# Shaping a minibinder for a bacterial sulfur carrier

The target is the sulfur carrier subunit of bacterial molybdopterin synthase. Its binding site combines hydrophobic strand residues, loops bearing both kinds of charge, and a helical arginine and phenylalanine.

Target sequence: MADTATVRIPTPLRTLTGGQDEVKAAGGTVGELIENLEKSYPGIRDRLLDEKGVRRFVNIFVGDEDIRFLDGLKTPVKGGDQVAIVPAIAGG

Starting binder, a helical protein of 85 residues: GPSPAERETIARKAAYYRRMIREGRAEDAFDNLLAQLAQAGITPEEAFGADDATLRRLMRGVRHRVPNPNDIRLRILAVKEVLAQ

Co-folded model of the target and the binder:
Amino acid sequence: MADTATVRIPTPLRTLTGGQDEVKAAGGTVGELIENLEKSYPGIRDRLLDEKGVRRFVNIFVGDEDIRFLDGLKTPVKGGDQVAIVPAIAGG
Amino acid sequence: GPSPAERETIARKAAYYRRMIREGRAEDAFDNLLAQLAQAGITPEEAFGADDATLRRLMRGVRHRVPNPNDIRLRILAVKEVLAQ
């Protein structure tokens, strides 16, 4: 069985996860992890991704580093890793 | 100033911003950073006008408003490096 990471779900997305602030998801990369999240929580992929990759006002961290500064959706994820989804609020 | 490990991280972040400029996606990259500054309650003028010591102080003051304030600091230093060219 594939190992799972712990994914922190921000408040605006918790309606998709039944109120859970953390969920487990399998995947060897962030992209795979998001596709597996979508299978469990329909609608979550579109909140995180658009046609260019991670949405402009969404940050995804593996540990302490935003995947934009790593390999993007190809960033490796290991079992036991902490992944955080963090929406950024657009300035006005 | 930044440690040797932090300078490597700054270089990696600077490479990202240079790539985004080269690919015509600079607005997306800068808007993401500006949104995090807004969430922290820091104006772009404050952030980009600050030296590293001031940035560290600013980041300590906002650690409960943003999840990774040190990431914001290193991103600002990286953007300053890119724009100084």
């Amino acid at each position: 069985m594939a190992d799972t990471a712990t994914v922190r779900i921000p408040t605006p997305l918790r309606t998709l996860t039944g109120g859970q602030d953390e969920v487990k998801a399998a995947g060897g990369t962030v992209g795979e992890l998001i596709e597996n999240l979508e299978k469990s929580y329909p609608g979550i992929r579109d909140r995180l991704l658009d046609e260019k990759g991670v949405r402009r006002f969404v940050n995804i961290f593996v540990g302490d580093e935003d995947i934009r500064f790593l390999d993007g959706l190809k960033t490796p994820v290991k079992g036991g890793d902490q992944v955080a989804i963090v929406p950024a609020i657009a300035g006005g | 100033g930044p440690s040797p490990a932090e300078r490597e991280t700054i270089a990696r972040k600077a490479a990202y911003y240079r790539r985004m400029i080269r690919e015509g996606r600079a607005e997306d990259a800068f808007d993401n950073l500006l949104a995090q500054l807004a969430q922290a309650g820091i104006t772009p003028e404050e952030a980009f006008g600050a030296d590293d010591a001031t940035l560290r102080r600013l980041m300590r003051g906002v650690r409960h408003r943003v999840p990774n304030p040190n990431d914001i600091r290193l991103r600002i230093l990286a953007v300053k490096e890119v724009l100084a060219q």

All structures here, and all verdicts on whether a swap helps, harms or maintains binding, are computed rather than measured. Every swap is made in the binder, and each mutant is built on and compared with the current lead, initially the starting design.

## 1. Lysine 13 to arginine

Binder Lys13, in helix 1, forms a salt bridge with target Glu65 and rests against target Phe69. Which way, if any, does binding move with arginine here?

Prediction: Upward; modelled binding improves, and this mutant becomes the current lead. Arg13 keeps both contacts. Binder Asp71 now touches target Phe61 and binder Arg75 pairs with target Asp66, while binder Arg12 and Tyr17 lose contacts with target Phe69. The benefit may come from this resettling of the interface.

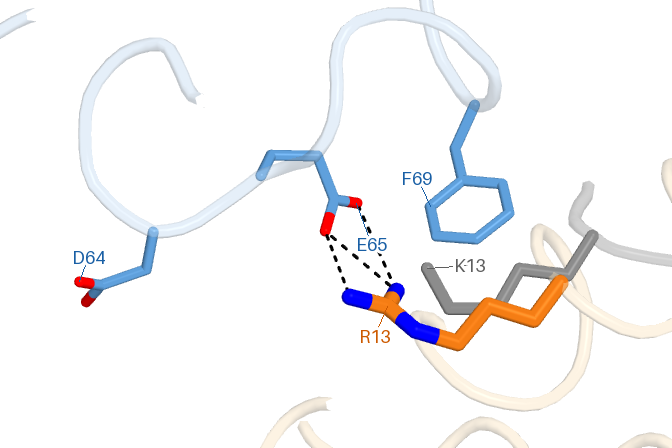
Lysine 13 (old side chain, gray) to arginine (new, orange), with target Asp64, Glu65 and Phe69 (blue). Here and below, any dashes link polar atoms that lie close in one sampled model; the discussion ignores those that don't recur across predictions.

## 2. Arginine 13 to valine

Binder Arg13 contacts target Glu65 and Phe69. True or false: valine here strengthens predicted binding?

Prediction: False; computed binding is essentially unchanged, and the current lead stays. Valine gives up the salt bridge but still touches Phe69, suggesting that this position's charge is dispensable.

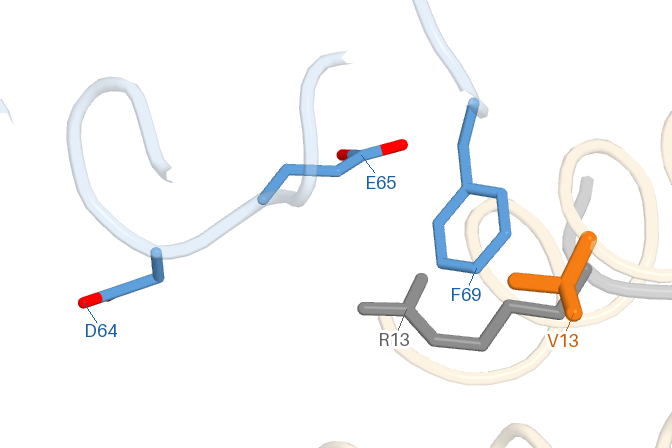
Arginine 13 to valine, with target Asp64, Glu65 and Phe69.

## 3. Arginine 75 to valine

Binder Arg75, in helix 5, pairs with target Asp66 and lies against target Phe69. Should valine here be avoided?

Prediction: Yes, expected binding drops, so arginine stays. Valine retains the Phe69 contact, and binder Tyr17 regains its own, but the salt bridge disappears. That missing charge pair is the likely cost.

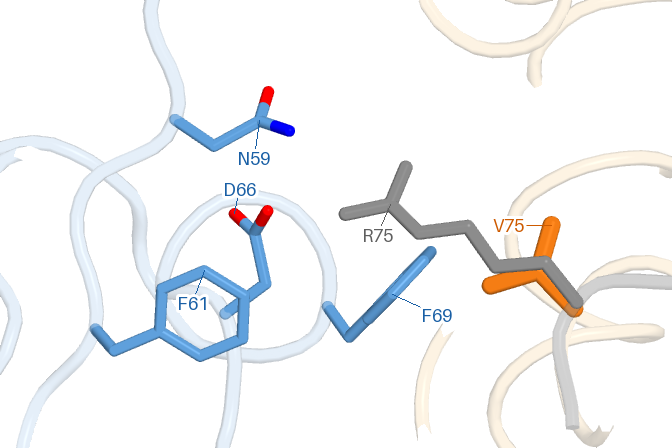
Arginine 75 to valine, with target Asn59, Phe61, Asp66 and Phe69.

## 4. Arginine 12 to methionine

Binder Arg12, in helix 1, makes a salt bridge with target Glu65. In which direction, if any, does methionine shift binding?

Prediction: Sharply downward; modelled binding deteriorates, and the swap is dropped. No reliable bound arrangement emerges. Methionine is long but uncharged, so it probably cannot stand in as a partner for Glu65.

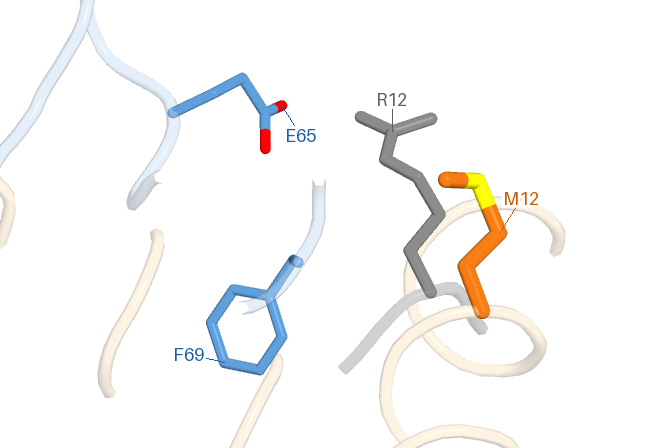
Arginine 12 to methionine, with target Glu65 and Phe69.

## 5. Arginine 13 to tyrosine

Binder Arg13 reaches both target Glu65 and Phe69. True or false: tyrosine here strengthens predicted binding?

Prediction: False; computed binding gets much weaker, and arginine remains. The binder's placement becomes uncertain. Since uncharged valine is tolerated, the bulky, rigid ring is a likelier cause than the lost charge.

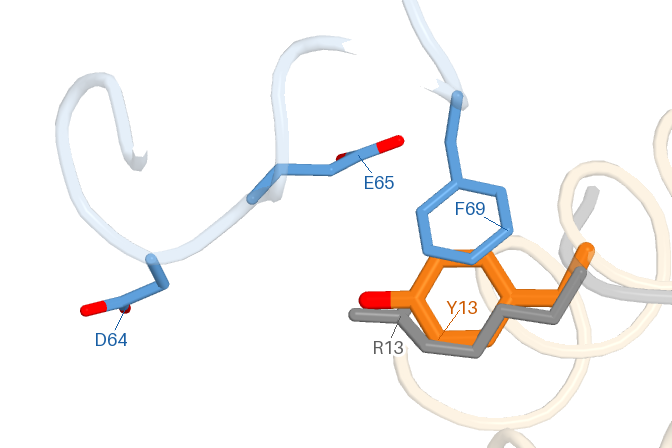
Arginine 13 to tyrosine, with target Asp64, Glu65 and Phe69.

## 6. Arginine 12 to histidine

Binder Arg12 offers its positive charge to target Glu65. Should histidine here be avoided?

Prediction: Yes, expected binding drops steeply, and the current lead stays. The complex cannot be modelled with confidence. Histidine is shorter and mostly neutral, so this result, like methionine's, suggests that the salt bridge matters.

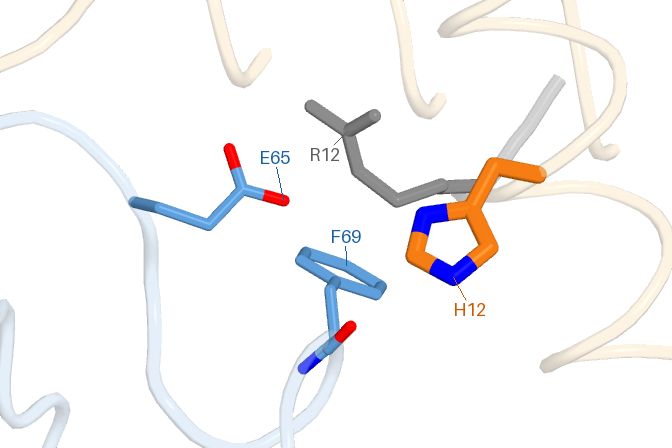
Arginine 12 to histidine, with target Glu65 and Phe69.

## 7. Aspartate 28 to tryptophan

Binder Asp28, in helix 2, sits against target Arg56 in a salt bridge. Which way, if any, does tryptophan move binding?

Prediction: Downward; modelled binding deteriorates, so aspartate is kept. The ring lies against target Arg56 and Arg68, but the salt bridge goes, as does that between binder Arg75 and target Asp66. The added packing apparently fails to repay the lost charge pairs.

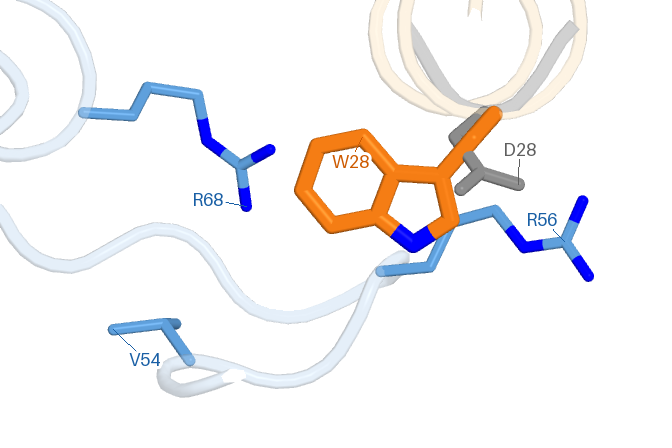
Aspartate 28 to tryptophan, with target Val54, Arg56 and Arg68.

## 8. Asparagine 32 to arginine

Binder Asn32, in helix 2, hydrogen-bonds to target Asn59 and the backbone of target Arg56. True or false: arginine here strengthens predicted binding?

Prediction: False; computed binding is far weaker, and the swap is discarded. There is no dependable structure to inspect. A compact amide probably fits these hydrogen bonds, whereas arginine may overshoot them and bring positive charge near Arg56.

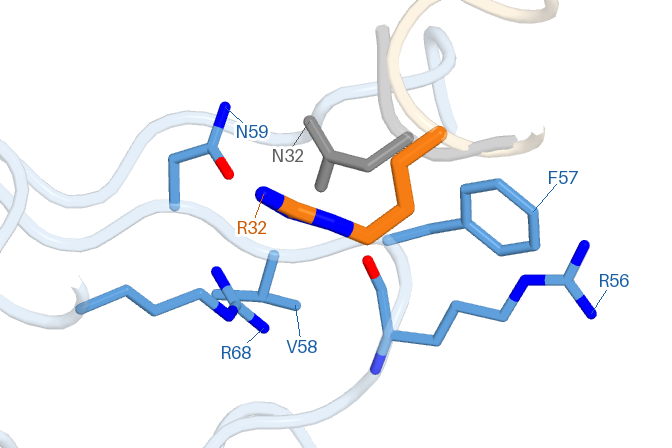
Asparagine 32 to arginine, with target Arg56, Phe57, Val58, Asn59 and Arg68.

## 9. Alanine 35 to threonine

Binder Ala35, in helix 2, sets its methyl group against target Phe57. Should threonine here be avoided?

Prediction: Yes, expected binding falls greatly, so alanine stays. The mutant finds no convincing position on the target. Threonine's branched, polar side chain may crowd a close hydrophobic contact, and it is also less suited to a helix.

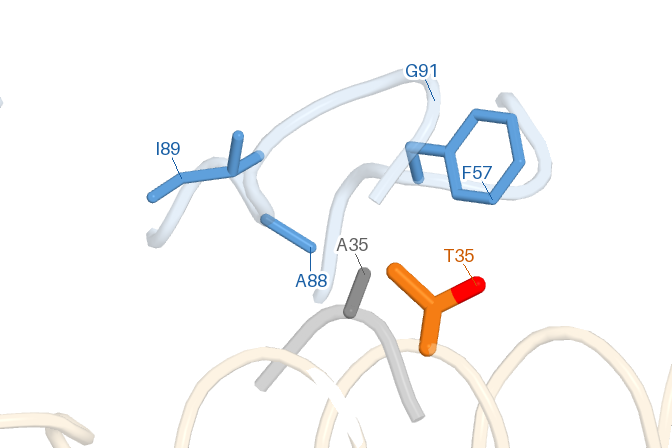
Alanine 35 to threonine, with target Phe57, Ala88, Ile89 and Gly91.

## 10. Asparagine 68 to tyrosine

Binder Asn68, in a loop, touches target Phe61. In which direction, if any, does tyrosine shift binding?

Prediction: Strongly upward; modelled binding improves, and this mutant becomes the current lead. Tyr68 keeps the Phe61 contact and extends over target Ala84 and Val86. A broad aromatic ring probably covers these hydrophobic strand residues better than a small polar amide can.

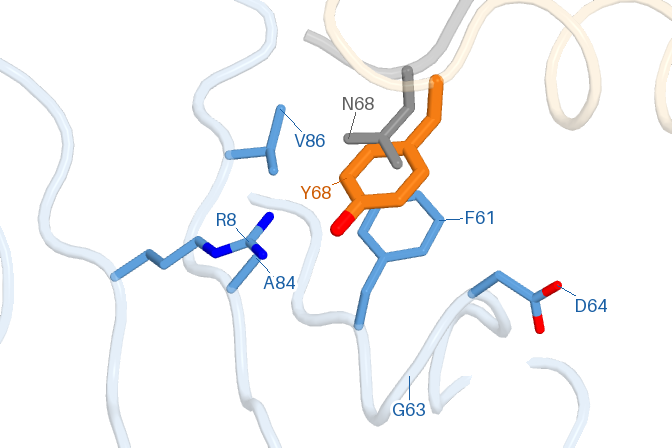
Asparagine 68 to tyrosine, with target residues including Phe61, Ala84 and Val86.

## 11. Arginine 75 to isoleucine

Binder Arg75 still pairs with target Asp66 and touches target Phe69. True or false: isoleucine here strengthens predicted binding?

Prediction: False; computed binding gets far weaker, and arginine is retained. Like valine, isoleucine cannot form the salt bridge, which probably contributes. The structure is too uncertain to explain why this loss is larger.

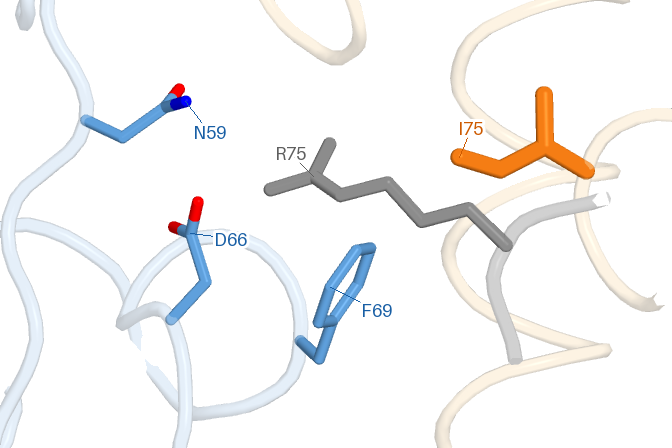
Arginine 75 to isoleucine, overlaid on the earlier design's pose, with target Asn59, Asp66 and Phe69.

## 12. Tyrosine 68 to phenylalanine

Binder Tyr68 covers target Phe61, Ala84 and Val86. Should phenylalanine here be avoided?

Prediction: Not necessarily; it is predicted to be neutral, and the current lead keeps tyrosine. Phenylalanine covers the same patch and also touches target Asp64. The ring therefore seems to supply the benefit, with little help from the hydroxyl.

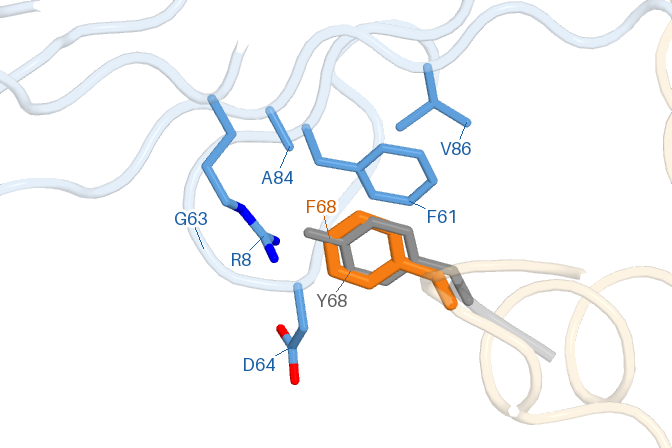
Tyrosine 68 to phenylalanine, with target residues including Phe61, Asp64, Ala84 and Val86.

## 13. Glutamine 36 to methionine, leucine 37 to isoleucine, leucine 74 to phenylalanine

Binder Gln36, in helix 2, only grazes target Asn59 and Ala88. Binder Leu37 beside it and Leu74 in helix 5 make no lasting target contact. Which way, if any, do these swaps move binding?

Prediction: Upward; modelled binding improves, and all three enter the current lead. The new side chains engage the target no more than the old. Elsewhere, binder Gln39 gains a hydrogen bond to the backbone of target Pro87, and binder Asp71 no longer sits near the like charge of target Asp66. An indirect adjustment of fit is plausible, but no single swap can be credited.

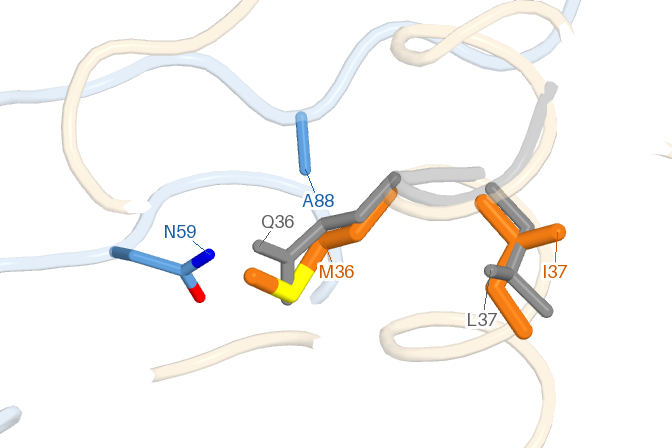
Glutamine 36 to methionine and leucine 37 to isoleucine, with target Asn59 and Ala88.

## 14. Tyrosine 16 to aspartate

Binder Tyr16, in helix 1, lies across target Arg68 and Phe69. True or false: aspartate here strengthens predicted binding?

Prediction: False; computed binding is much weaker, so tyrosine stays. Aspartate touches Phe69 but misses Arg68. Binder Tyr17 meets Phe69, and binder Asp71 again approaches target Asp66. Replacing a broad ring with a small charged group probably sacrifices useful packing.

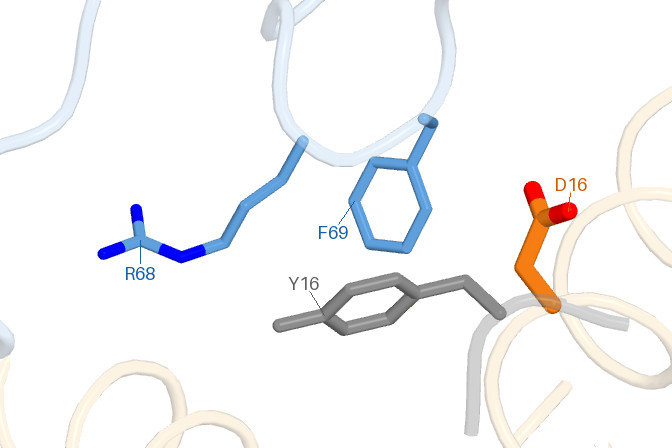
Tyrosine 16 to aspartate, with target Arg68 and Phe69.

## 15. Arginine 13 to tryptophan, arginine 19 to methionine, asparagine 32 to arginine

Binder Arg13 contacts target Glu65 and Phe69, binder Arg19 in helix 1 brushes target Arg68, and binder Asn32 hydrogen-bonds to target Arg56 and Asn59. Should this combination be avoided?

Prediction: Yes, expected binding drops severely, and none of the swaps is kept. No trustworthy complex results. Arginine 32 is damaging alone, and tryptophan 13 may repeat tyrosine's difficulty there, but the contributions cannot be separated.

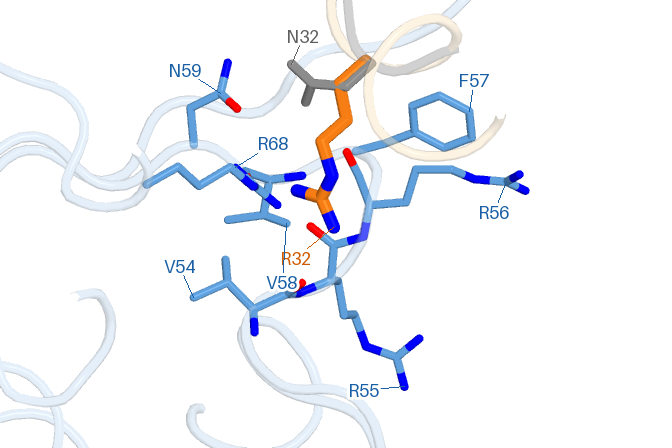
Asparagine 32 to arginine, overlaid on the earlier design's pose, with target residues including Arg56 and Asn59.

## 16. Arginine 25 to lysine, methionine 59 to phenylalanine, tyrosine 68 to phenylalanine

Binder Arg25, in helix 2, skims target Lys52, while binder Met59, in helix 4, has no regular target partner. Binder Tyr68 now touches target Phe61, Asp64, Ala84 and Val86. In which direction, if any, do these swaps shift binding?

Prediction: Neither; modelled binding is about the same, and the current lead stands. Phe68 preserves the ring's contacts, and the other new residues make no persistent ones. Binder Gln39 gains contact with target Ala88, while binder Asp28 and Ala35 lose target Lys52 and Ala90, respectively. These changes may be minor or may offset one another.

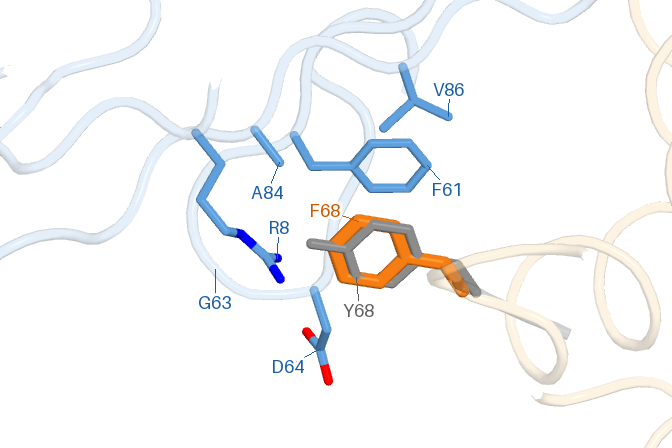
Tyrosine 68 to phenylalanine, with target residues including Phe61, Asp64, Ala84 and Val86.

## 17. Tyrosine 16 to valine, arginine 19 to aspartate, proline 67 to phenylalanine

Binder Tyr16 rests on target Arg68 and Phe69, binder Arg19 just reaches Arg68, and binder Pro67, in a loop, meets target Val86. True or false: these swaps strengthen predicted binding?

Prediction: False; computed binding gets weaker, and the set is dropped. Val16 touches only Phe69, Asp19 has no stable partner, and Phe67 covers target Ala84 and Val86 while binder Tyr68 loses Ala84. Binder Tyr17 gains Phe69, but binder Asp28 and Gln39 lose their links to target Lys52 and Pro87. Removing the ring at 16 may contribute, though this mutant does not isolate it.

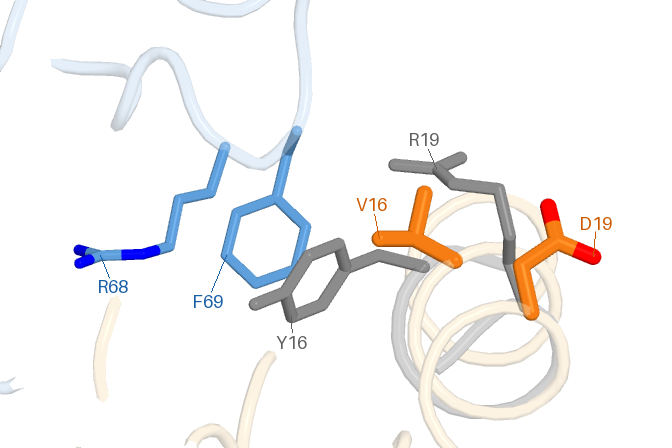
Tyrosine 16 to valine and arginine 19 to aspartate, with target Arg68 and Phe69.

## 18. Aspartate 31 to alanine

Binder Asp31, in helix 2, forms a salt bridge with target Arg56 and touches target Phe57. Should alanine here be avoided?

Prediction: Not necessarily; the expected effect is neutral, and aspartate stays. Alanine lies against both residues without the salt bridge, and nearby packing shifts. The charge may be spare because binder Asp28 still pairs with Arg56.

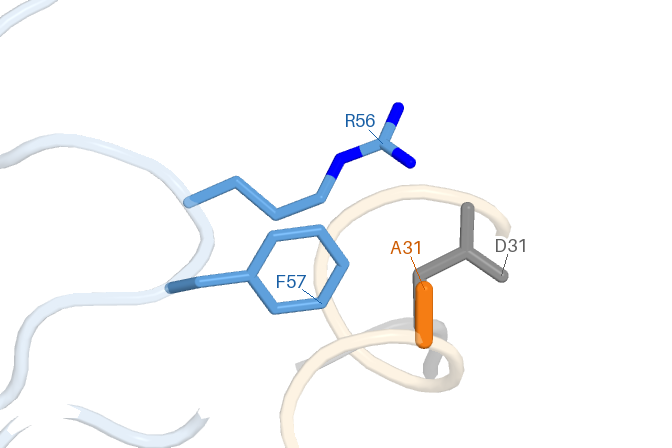
Aspartate 31 to alanine, with target Arg56 and Phe57.

## 19. Asparagine 70 to glutamate

Binder Asn70, in helix 5, makes no sustained contact with the target. Which way, if any, does glutamate move binding?

Prediction: Neither way; modelled binding holds level, and the current lead is unchanged. Glutamate also lacks a target partner, which probably explains the tolerance. Elsewhere, binder Gln39 picks up target Ala88 and binder Ala35 lets go of target Ala90.

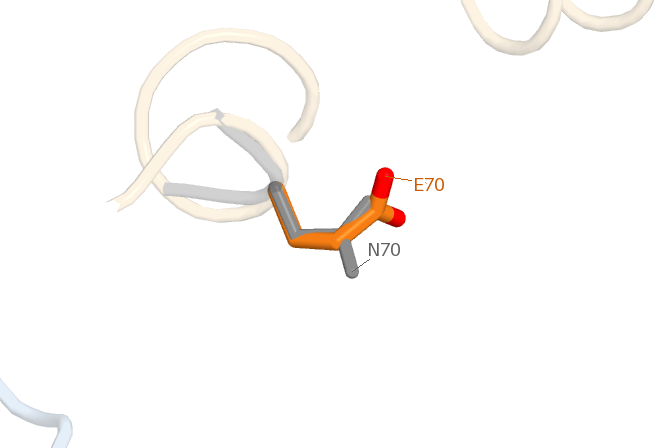
Asparagine 70 to glutamate, with no target residue near enough to draw.

## What this target wants from a binder

The best design is mutant 13, predicted to bind far better than the start, with a confidently modelled interface. Its new residues are Arg13, Met36, Ile37, Tyr68 and Phe74.

Final sequence: GPSPAERETIARRAAYYRRMIREGRAEDAFDNLLAMIAQAGITPEEAFGADDATLRRLMRGVRHRVPYPNDIRFRILAVKEVLAQ

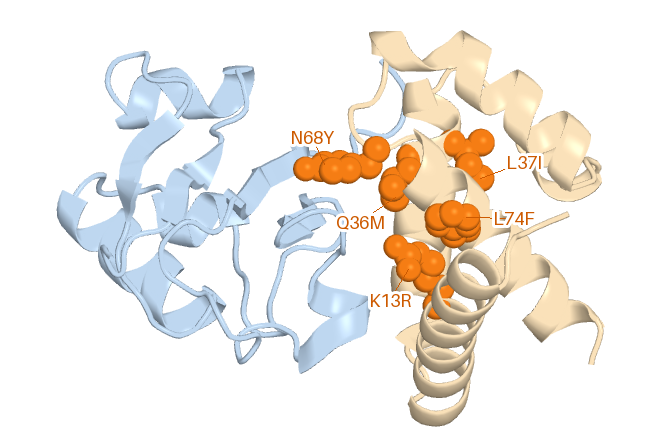
The final complex, with the target pale blue, the binder pale orange and side chains that differ from the start as orange spheres.

The predictions favor aromatic rings at binder position 68, where tyrosine or phenylalanine covers target Phe61, Ala84 and Val86, and at 16, where tyrosine spans target Arg68 and Phe69. They also favor particular charge pairs: binder Arg12 with target Glu65, binder Arg75 with target Asp66, and binder Asp28 with target Arg56. Along helix 2, they prefer compact side chains, with binder Asn32 supplying hydrogen bonds and binder Ala35 fitting against target Phe57. Binder Met36, Ile37 and Phe74 are favored as a group.

Some salt bridges appear optional, since binder position 13 accepts valine as readily as arginine, and 31 accepts alanine. On the binder, the predictions argue against a large ring at 13, larger side chains at 32 or 35, removing the ring at 16, and giving up the charge at 12, 28 or 75.